# Fitting a nanobody to a YbjN domain

How do you cover a greasy patch of helix while satisfying the charged and polar groups around it? That is the problem posed by this site on a bacterial YbjN domain-containing protein. Leucine and valine side chains, which favor burial, lie beside aspartates, threonines and a serine, which need water or a polar partner.

Every structure here is computed, and every verdict on binding is a prediction drawn from the modeled interface, not a measurement.

Target: MNNLLWDLVAVTTTSWAADADSGVVWAGEFDGRRGVRLVQDCRDATTVWFETGDITLRFDAHLFGRTDDVDLQRRFLKFNHKSWPVAVSFDRREDVYLTGRIPAAAVDADMLGVIVGAIHDGVERLFPHCLAAARRGRETSR

Starting nanobody: DVQLQASGGGSVQAGGSLRLSCVASQNLPDNSILGWYRQVPGSQRERVALIRKDTTVYAGSVEGRFTISRDNAKNSIYLQMNNLKPEDSAVYYCRAGNKNDYWGQGTQVTVSS

The two are predicted to dock like this:
């Protein structure tokens, strides 16, 4: 009743999905989370999930499956050194995500745009390296 | 300081229609998020519909049946409720939120089988 942050996320993401120039082709809700689907160049799409808490806005997007490639993992750490508001992390299954959280009080519609833009650009920058690492792993295991 | 006055509730049979109105004491900024919420006794308020500028968002349970709108000249927010069901019975509250959070006093909607 009292989570104005969720309302802001809902109306903002819906307005992007209605705007042909936004690069957002879908916005919706699942299990209390608000999602958007972004068009990408390096792959078909990315889904960004927002979770509104009392204190923070949390957001994530799946980047790639599990990787044991040390050079790729080092690249993730180098990306994290300069990146905001997202960082590369592993989930419980060790899949690779771009994730972040920021104070709820700092969120307005422009900040939501910054978050989605950072995820879009992070995926564009990192996903080709994830593919290259996966190809290297298949080739060397021969 | 903004005061919101809700009206238009009443009793109606299932399948019927009602139109709720909410009048604000002063103009609301275009970027304000306006909405309708509802509450049955013993439950938390649930979102029904939101509007900001031309963008609307609906709860899944009311999509296709309810329409939120605003009339800036009258400082008013409306909820057109069609094909009402008994589970739509609740107190309906209008809300205007941006930095400050304002609620109307509520209007009762009762839908009988």
């Amino acid at each position: 009743m009292n989570n104005l942050l969720w309302d802001l996320v809902a109306v903002t993401t819906t307005s992007w999905a209605a705007d042909a120039d936004s690069g957002v082709v879908w916005a919706g809700e699942f299990d209390g989370r608000r999602g958007v689907r972004l068009v990408q160049d390096c792959r078909d799409a990315t889904t960004v999930w927002f979770e509104t808490g009392d204190i923070t806005l949390r957001f994530d997007a799946h980047l790639f499956g599990r990787t044991d490639d040390v050079d790729l993992q080092r690249r993730f750490l180098k990306f994290n050194h300069k990146s905001w508001p997202v960082a590369v992390s592993f989930d419980r299954r060790e899949d690779v995500y771009l994730t972040g959280r920021i104070p709820a009080a700092a969120v307005d519609a422009d900040m939501l745009g910054v978050i989605v833009g950072a995820i879009h650009d992070g995926v564009e920058r990192l996903f080709p390296h994830c593919l290259a690492a996966a190809r290297r792993g298949r080739e060397t295991s021969r | 300081d903004v005061q919101l006055q809700a009206s238009g509730g009443g009793s109606v049979q299932a399948g019927g229609s009602l139109r709720l109105s909410c009048v604000a004491s002063q103009n609301l900024p275009d970027n304000s998020i306006l909405g309708w919420y509802r509450q049955v006794p013993g439950s938390q308020r649930e979102r029904v519909a939101l509007i900001r500028k031309d963008t609307t968002v609906y709860a899944g349970s009311v999509e296709g049946r309810f329409t939120i709108s605003r009339d800036n000249a009258k400082n008013s927010i409306y909820l057109q409720m069609n094909n009402l069901k008994p589970e739509d019975s609740a107190v309906y509250y209008c809300r205007a939120g941006n930095k400050n959070d304002y609620w109307g006093q509520g209007t009762q909607v009762t839908v009988s089988s």

Residues are numbered sequentially along each chain, not by an antibody scheme. At the start, the nanobody's Tyr37, Arg47 and Arg95 make polar contacts with the target's Asp7, while its Ile33, Leu50, Arg52, Thr55 and Val57 gather around the target's Val11. Each step changes the best design so far, called the reference, and is compared with it.

## Step 1: T56A

What happens when the nanobody's Thr56, in CDR2, is trimmed to alanine?

Prediction: The variant ranks lower. Either side chain only grazes the target's Thr14, so direct contacts do not explain the result. Elsewhere, the nanobody's Ile33 and Thr55 lose contact with the target's Val11, and its Arg52 loses a hydrogen bond to the target's Thr12. Thr56 may help position its neighbors, and it stays.

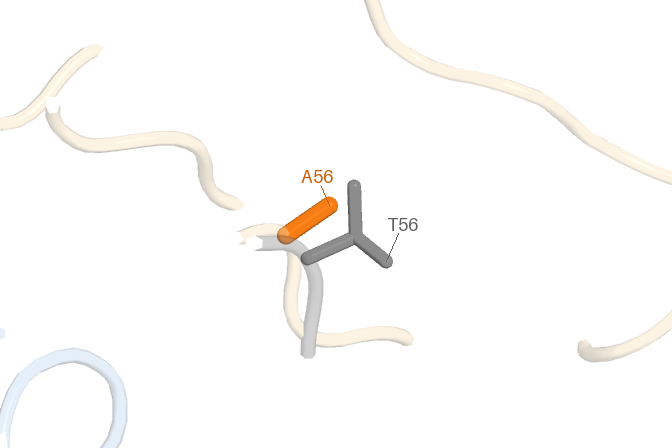
T56A, with no target residue near enough to draw; close-ups show the old side chain in gray, the new one in orange and target residues in blue. The close-ups each come from a single predicted structure, whose polar contacts are dashed; a bond that most other predictions lack is treated as absent in the text.

## Step 2: T55Y

How does tyrosine fare next door, in place of Thr55?

Prediction: Predicted affinity falls sharply. Threonine rests against the target's Val11, Thr14 and Ser15, but with tyrosine the model cannot place the nanobody reliably. The ring may be too bulky for this stretch of helix, and the change is dropped.

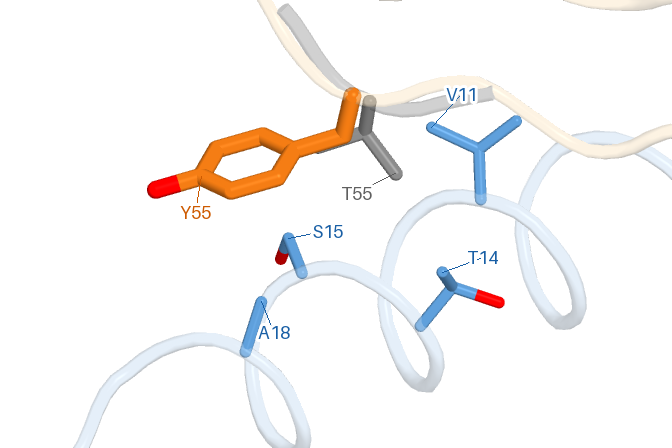
T55Y beside the target's Val11, Thr14, Ser15 and Ala18.

## Step 3: I33G

What if Ile33, in CDR1, becomes glycine?

Prediction: The nanobody is far less likely to bind, by the model. Isoleucine lies against the target's Asp7, Leu8 and Val11, and without it no dependable binding pose emerges. Glycine probably leaves a gap in the nonpolar packing and may loosen the backbone too. Ile33 stays.

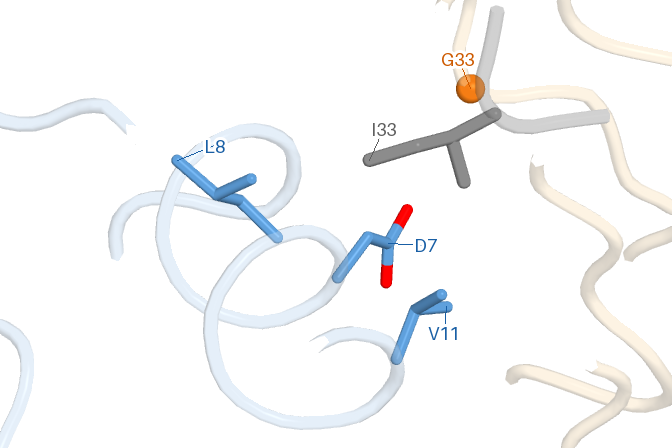
I33G with the target's Asp7, Leu8 and Val11.

## Step 4: I33V+R52G

What comes of pairing valine at position 33 with glycine at CDR2 position 52?

Prediction: This pair is predicted to bind more weakly. Valine keeps isoleucine's contacts with the target's Asp7, Leu8 and Val11. Glycine gives up arginine's hydrogen bond to the target's Thr12 and hardly reaches Val11, which the nanobody's Thr55 also stops covering. The contacts point toward R52G, but neither change is tested alone. The starting design remains the reference.

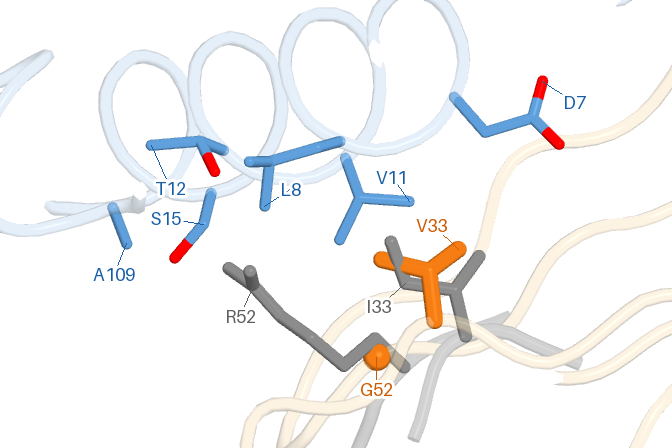
I33V+R52G with the target's Asp7, Leu8, Val11, Thr12, Ser15 and Ala109.

## Step 5: R95Y+N98H

What happens in CDR3 when Arg95 becomes tyrosine and Asn98 becomes histidine?

Prediction: Predicted affinity rises. Arg95 touches the target's Leu4 and forms a salt bridge with Asp7. Tyrosine gives up that bridge and lies against both Leu4 and Leu8, a natural setting for an aromatic ring. Position 98 stays peripheral, brushing the target's Leu4 before and its Asp108 and Asp110 after.

The whole nanobody also shifts. Its Asn31 gains a hydrogen bond to the target's Asp110, and its Ile33 and Tyr37 reach the target's Ala109 and Leu4, respectively. In exchange, its Ile33, Arg47 and Arg52 lose their respective contacts with the target's Asp7, Trp6 and Val11. This step cannot divide the credit, and both changes enter the new reference.

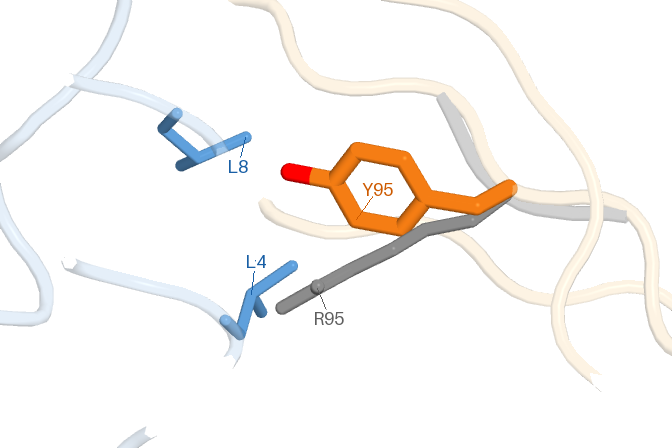
R95Y near the target's Leu4 and Leu8, with the old binder laid onto the new pose.

## Step 6: N31R

What does a positive charge do at CDR1 position 31?

Prediction: The design ranks lower. Asparagine's hydrogen bond to the target's Asp110 becomes a salt bridge, and the nanobody's Lys53 gains another with the target's Asp19. However, its Thr55 loses a hydrogen bond to the target's Ser15. The new charge pairs may not repay that loss and the cost of restraining long, well-hydrated side chains. Asn31 stays.

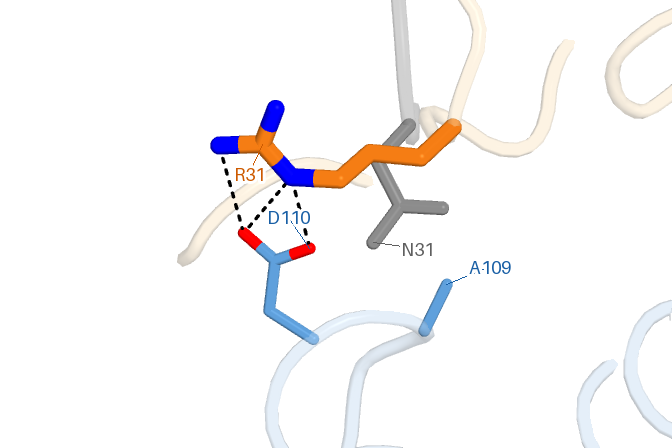
N31R beside the target's Ala109 and Asp110.

## Step 7: N31D

And what does a negative charge do there?

Prediction: Predicted affinity decreases steeply. Aspartate is nearly the same shape as asparagine, but it replaces the hydrogen bond with a like charge close to the target's Asp110. The nanobody's Ile33 also loses the target's Ala109. Repulsion is the likely cause, and the neutral amide is kept.

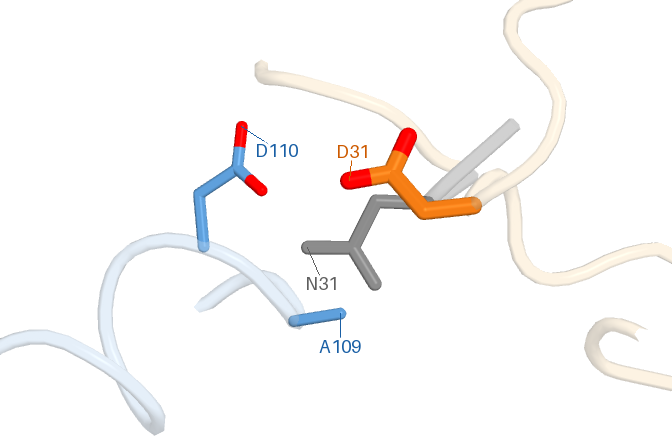
N31D beside the target's Ala109 and Asp110.

## Step 8: T55Y

How does tyrosine at position 55 fare now that the pose has shifted?

Prediction: It is predicted to bind more weakly. In this reference, Thr55 touches the target's Thr14 and Ser15 and hydrogen-bonds to the serine. Tyrosine adds contact with the target's Val11 but loses that bond, and the nanobody's Arg52 no longer rests on Ser15. Touching more residues need not mean fitting better. Thr55 remains.

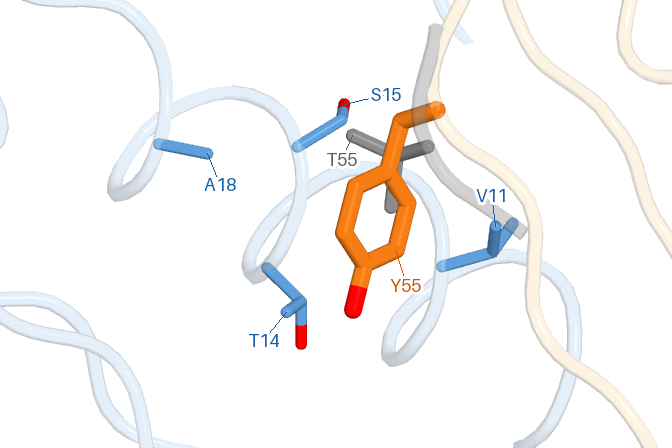
T55Y with the target's Val11, Thr14, Ser15 and Ala18.

## Step 9: I33G

What does glycine at position 33 do in this reference?

Prediction: The variant ranks far lower. Ile33 now spans the target's Leu8, Val11 and Ala109, and removing its side chain again leaves the model without a trustworthy complex. Both poses seem to depend on nonpolar bulk here, so isoleucine is kept.

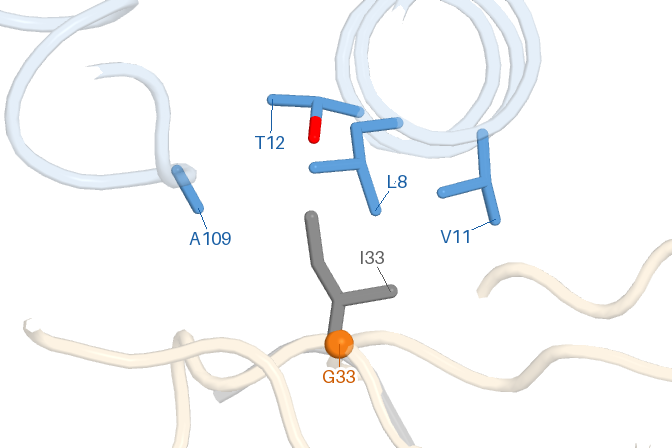
I33G laid onto the earlier design's pose, with the target's Leu8, Val11, Thr12 and Ala109.

## Step 10: I33V+Y95R

What if Ile33 becomes valine while position 95 returns to arginine?

Prediction: Binding is less likely, by the model. Valine touches the target's Asp7, Leu8 and Val11 but misses Ala109. Arginine keeps the target's Leu4, restores the Asp7 salt bridge and bonds to the backbone of Asn2, but gives up Leu8.

The pose shifts, recovering some starting contacts, while the nanobody's Asn31, Tyr37 and Arg52 lose the target's Asp110, Leu4 and Thr12, respectively. Either change could contribute, and neither is carried forward.

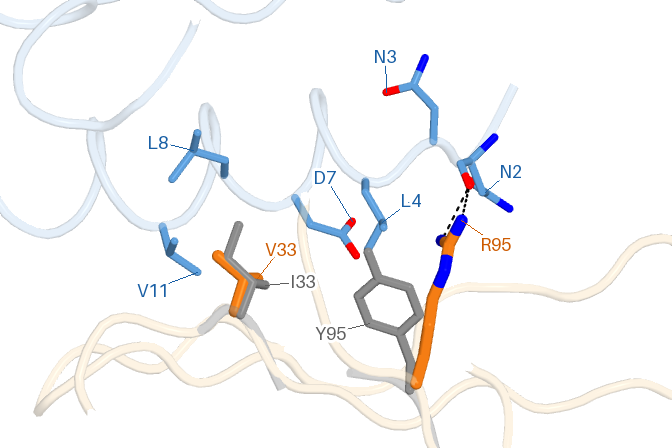
I33V+Y95R near the target's Asn2, Leu4, Asp7, Leu8 and Val11, with the old binder laid onto the new pose.

## Step 11: T55R

How does arginine fare at CDR2 position 55?

Prediction: Predicted affinity falls a long way. Threonine fits against the target's Thr14 and Ser15, whereas the arginine variant has no reliable pose to inspect. Together with the tyrosine results, this suggests a position suited to a small polar residue. The reference is unchanged.

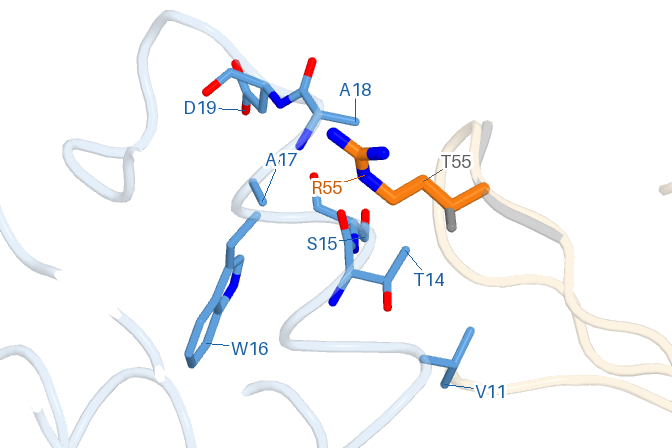
T55R laid onto the earlier design's pose, with the target's Val11 and Thr14 through Asp19.

## Step 12: R52Y

What happens when Arg52, also in CDR2, becomes tyrosine?

Prediction: The nanobody is predicted to bind more tightly. Arginine lies against the target's Thr12 and Ser15 and hydrogen-bonds to the serine. Tyrosine loses the bond but still touches both residues, and it adds the target's Val11 and Ala109. Its rigid ring probably covers these nonpolar side chains better than a flexible, charged arginine can. R52Y joins R95Y+N98H in the reference.

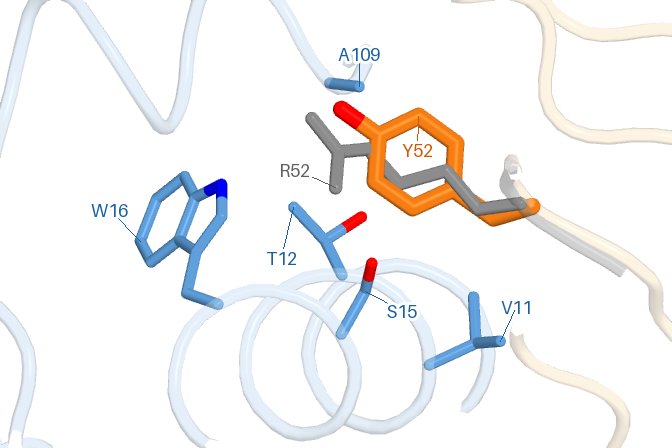
R52Y among the target's Val11, Thr12, Ser15, Trp16 and Ala109.

## Step 13: I33R+Y95Q

What comes of two polar replacements, arginine at position 33 and glutamine at 95?

Prediction: The pair ranks much lower. Arginine keeps the target's Leu8 and Val11 but loses Ala109, and glutamine keeps Leu4 but loses Leu8. The nanobody's Asp101 gains contact with the target's Leu4, while its Lys99 loses a backbone hydrogen bond with the target's Asp108. Poorer nonpolar coverage is a plausible cause, though the two effects cannot be separated. Both changes are dropped.

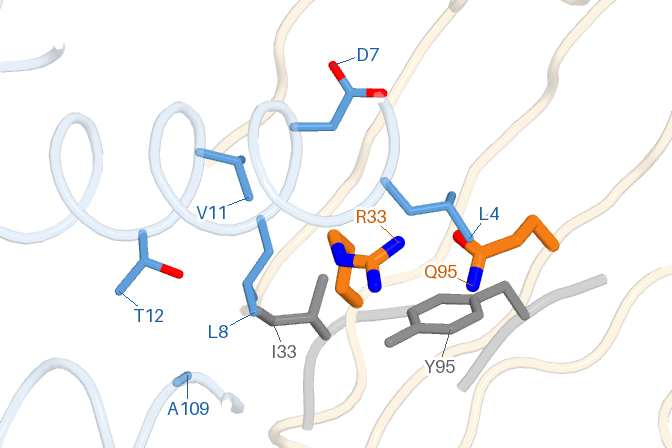
I33R+Y95Q with the target's Leu4, Asp7, Leu8, Val11, Thr12 and Ala109.

## Step 14: I33L

What if Ile33 becomes its isomer, leucine?

Prediction: Predicted affinity decreases greatly. Leucine still meets the target's Leu8 and Val11 but misses Ala109, and the nanobody's Tyr95 loses contact with Leu8. Since size and hydrophobicity hardly change, shape is the likely reason: isoleucine branches next to the backbone, leucine one carbon farther out. Ile33 stays.

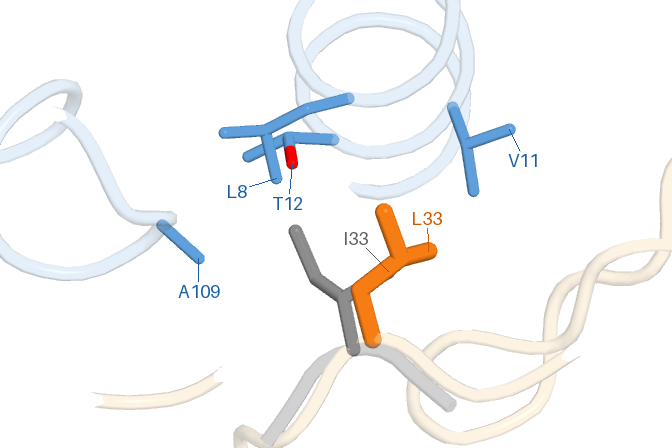
I33L with the target's Leu8, Val11, Thr12 and Ala109.

## Step 15: T55Y

How does tyrosine at position 55 fare alongside the nanobody's new Tyr52?

Prediction: This design is less likely to bind, by the model. As in step 8, the ring keeps the target's Thr14 and Ser15 and adds Val11, but forfeits the hydrogen bond to Ser15. The compact threonine appears to be the better fit and is retained.

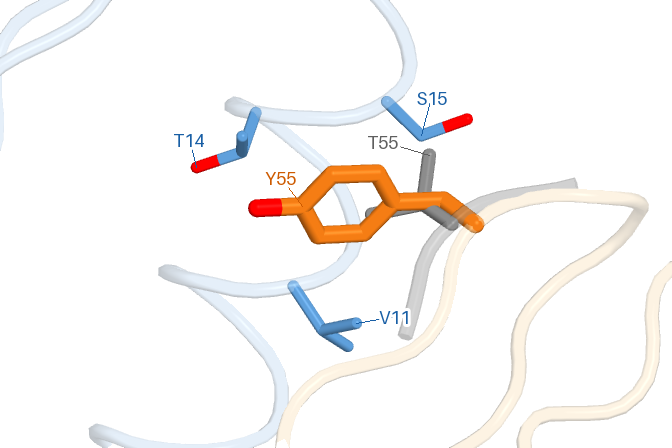
T55Y against the target's Val11, Thr14 and Ser15.

## Step 16: L50Y

What does tyrosine do in place of Leu50, in CDR2?

Prediction: The variant is predicted to bind far more weakly. Leucine sits against the target's Asp7 and Val11, in the middle of the interface, and with tyrosine the model finds no convincing arrangement. Crowding is plausible, though there are no new contacts to confirm it. Leu50 stays.

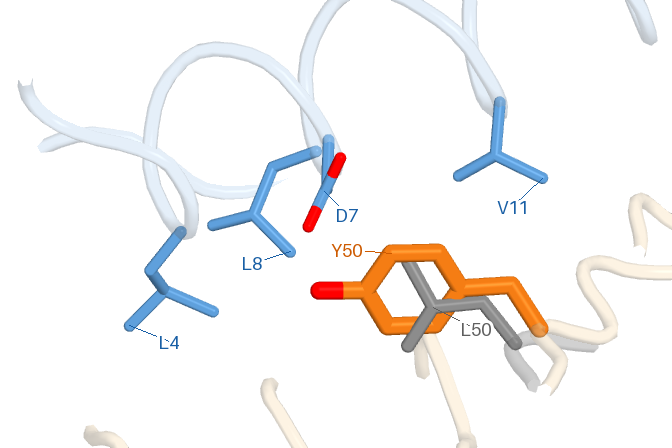
L50Y with the target's Leu4, Asp7, Leu8 and Val11.

## Step 17: Y95D

What happens when Tyr95, in CDR3, becomes aspartate?

Prediction: The design ranks far lower, and its pose is uncertain. The change removes the ring covering the target's Leu4 and Leu8, and it would probably put a negative charge near the target's Asp7. Either could be costly, and the reference stands.

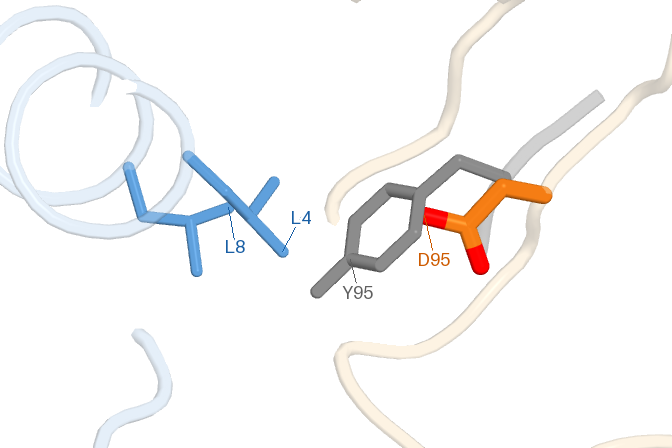
Y95D beside the target's Leu4 and Leu8.

## Step 18: Y95R

What if position 95 returns to arginine with nothing else changed?

Prediction: Predicted affinity falls sharply. Arginine regains the salt bridge with the target's Asp7 and touches Asn3, but leaves Leu4 and Leu8. The pose shifts, and although some starting contacts return, the nanobody's Asn31, Ile33 and Tyr37 lose the target's Asp110, Ala109 and Leu4, respectively.

Because the nanobody's His98 is still present, this step isolates position 95. Tyrosine is strongly favored here, which suggests that it also drives the gain in step 5. It stays.

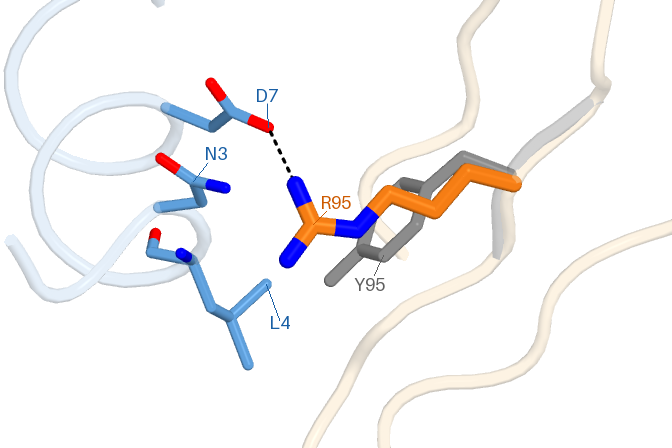
Y95R near the target's Asn3, Leu4 and Asp7, with the old binder laid onto the new pose.

## The final design: R52Y+R95Y+N98H

The best design is the reference set in step 12. It ranks far higher than the starting nanobody, and its interface is modeled with confidence.

Final nanobody: DVQLQASGGGSVQAGGSLRLSCVASQNLPDNSILGWYRQVPGSQRERVALIYKDTTVYAGSVEGRFTISRDNAKNSIYLQMNNLKPEDSAVYYCYAGHKNDYWGQGTQVTVSS

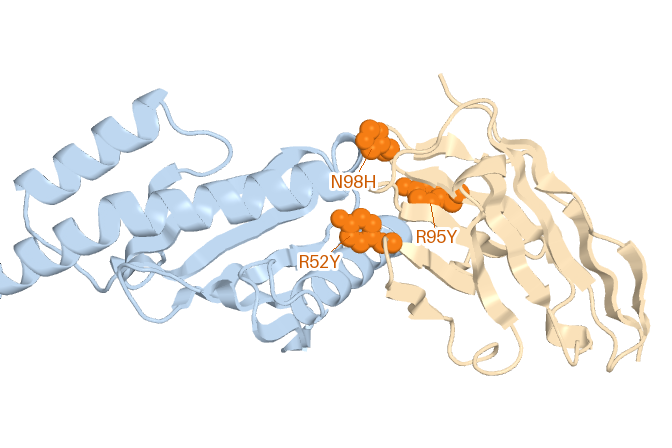
The final complex, with the target in pale blue, the nanobody in pale orange and the side chains of R52Y, R95Y and N98H as orange spheres.

## What this target wants from a binder

The predictions favor closely fitted nonpolar cover over the target's Leu4, Leu8, Val11 and Ala109. On the nanobody, that means aromatic rings at positions 52 and 95, isoleucine at 33 and leucine at 50. Its Val57 and Trp103 extend the cover, though neither is varied, and His98 has no demonstrated contribution of its own.

Around that patch, the predictions favor compact, neutral hydrogen-bonding residues: Asn31 facing the target's Asp110, and Thr55 facing the target's Ser15. The nanobody's framework residues Tyr37 and Arg47 keep the target's Asp7 paired, which may be why the salt bridge from position 95 is dispensable.

By the model, the things to avoid in the nanobody are a charge at 31 or 95, a much larger side chain at 50 or 55, and removing or reshaping the side chain at 33. At this site, the predictions reward covering the target's nonpolar residues with the right shape more than they reward extra salt bridges.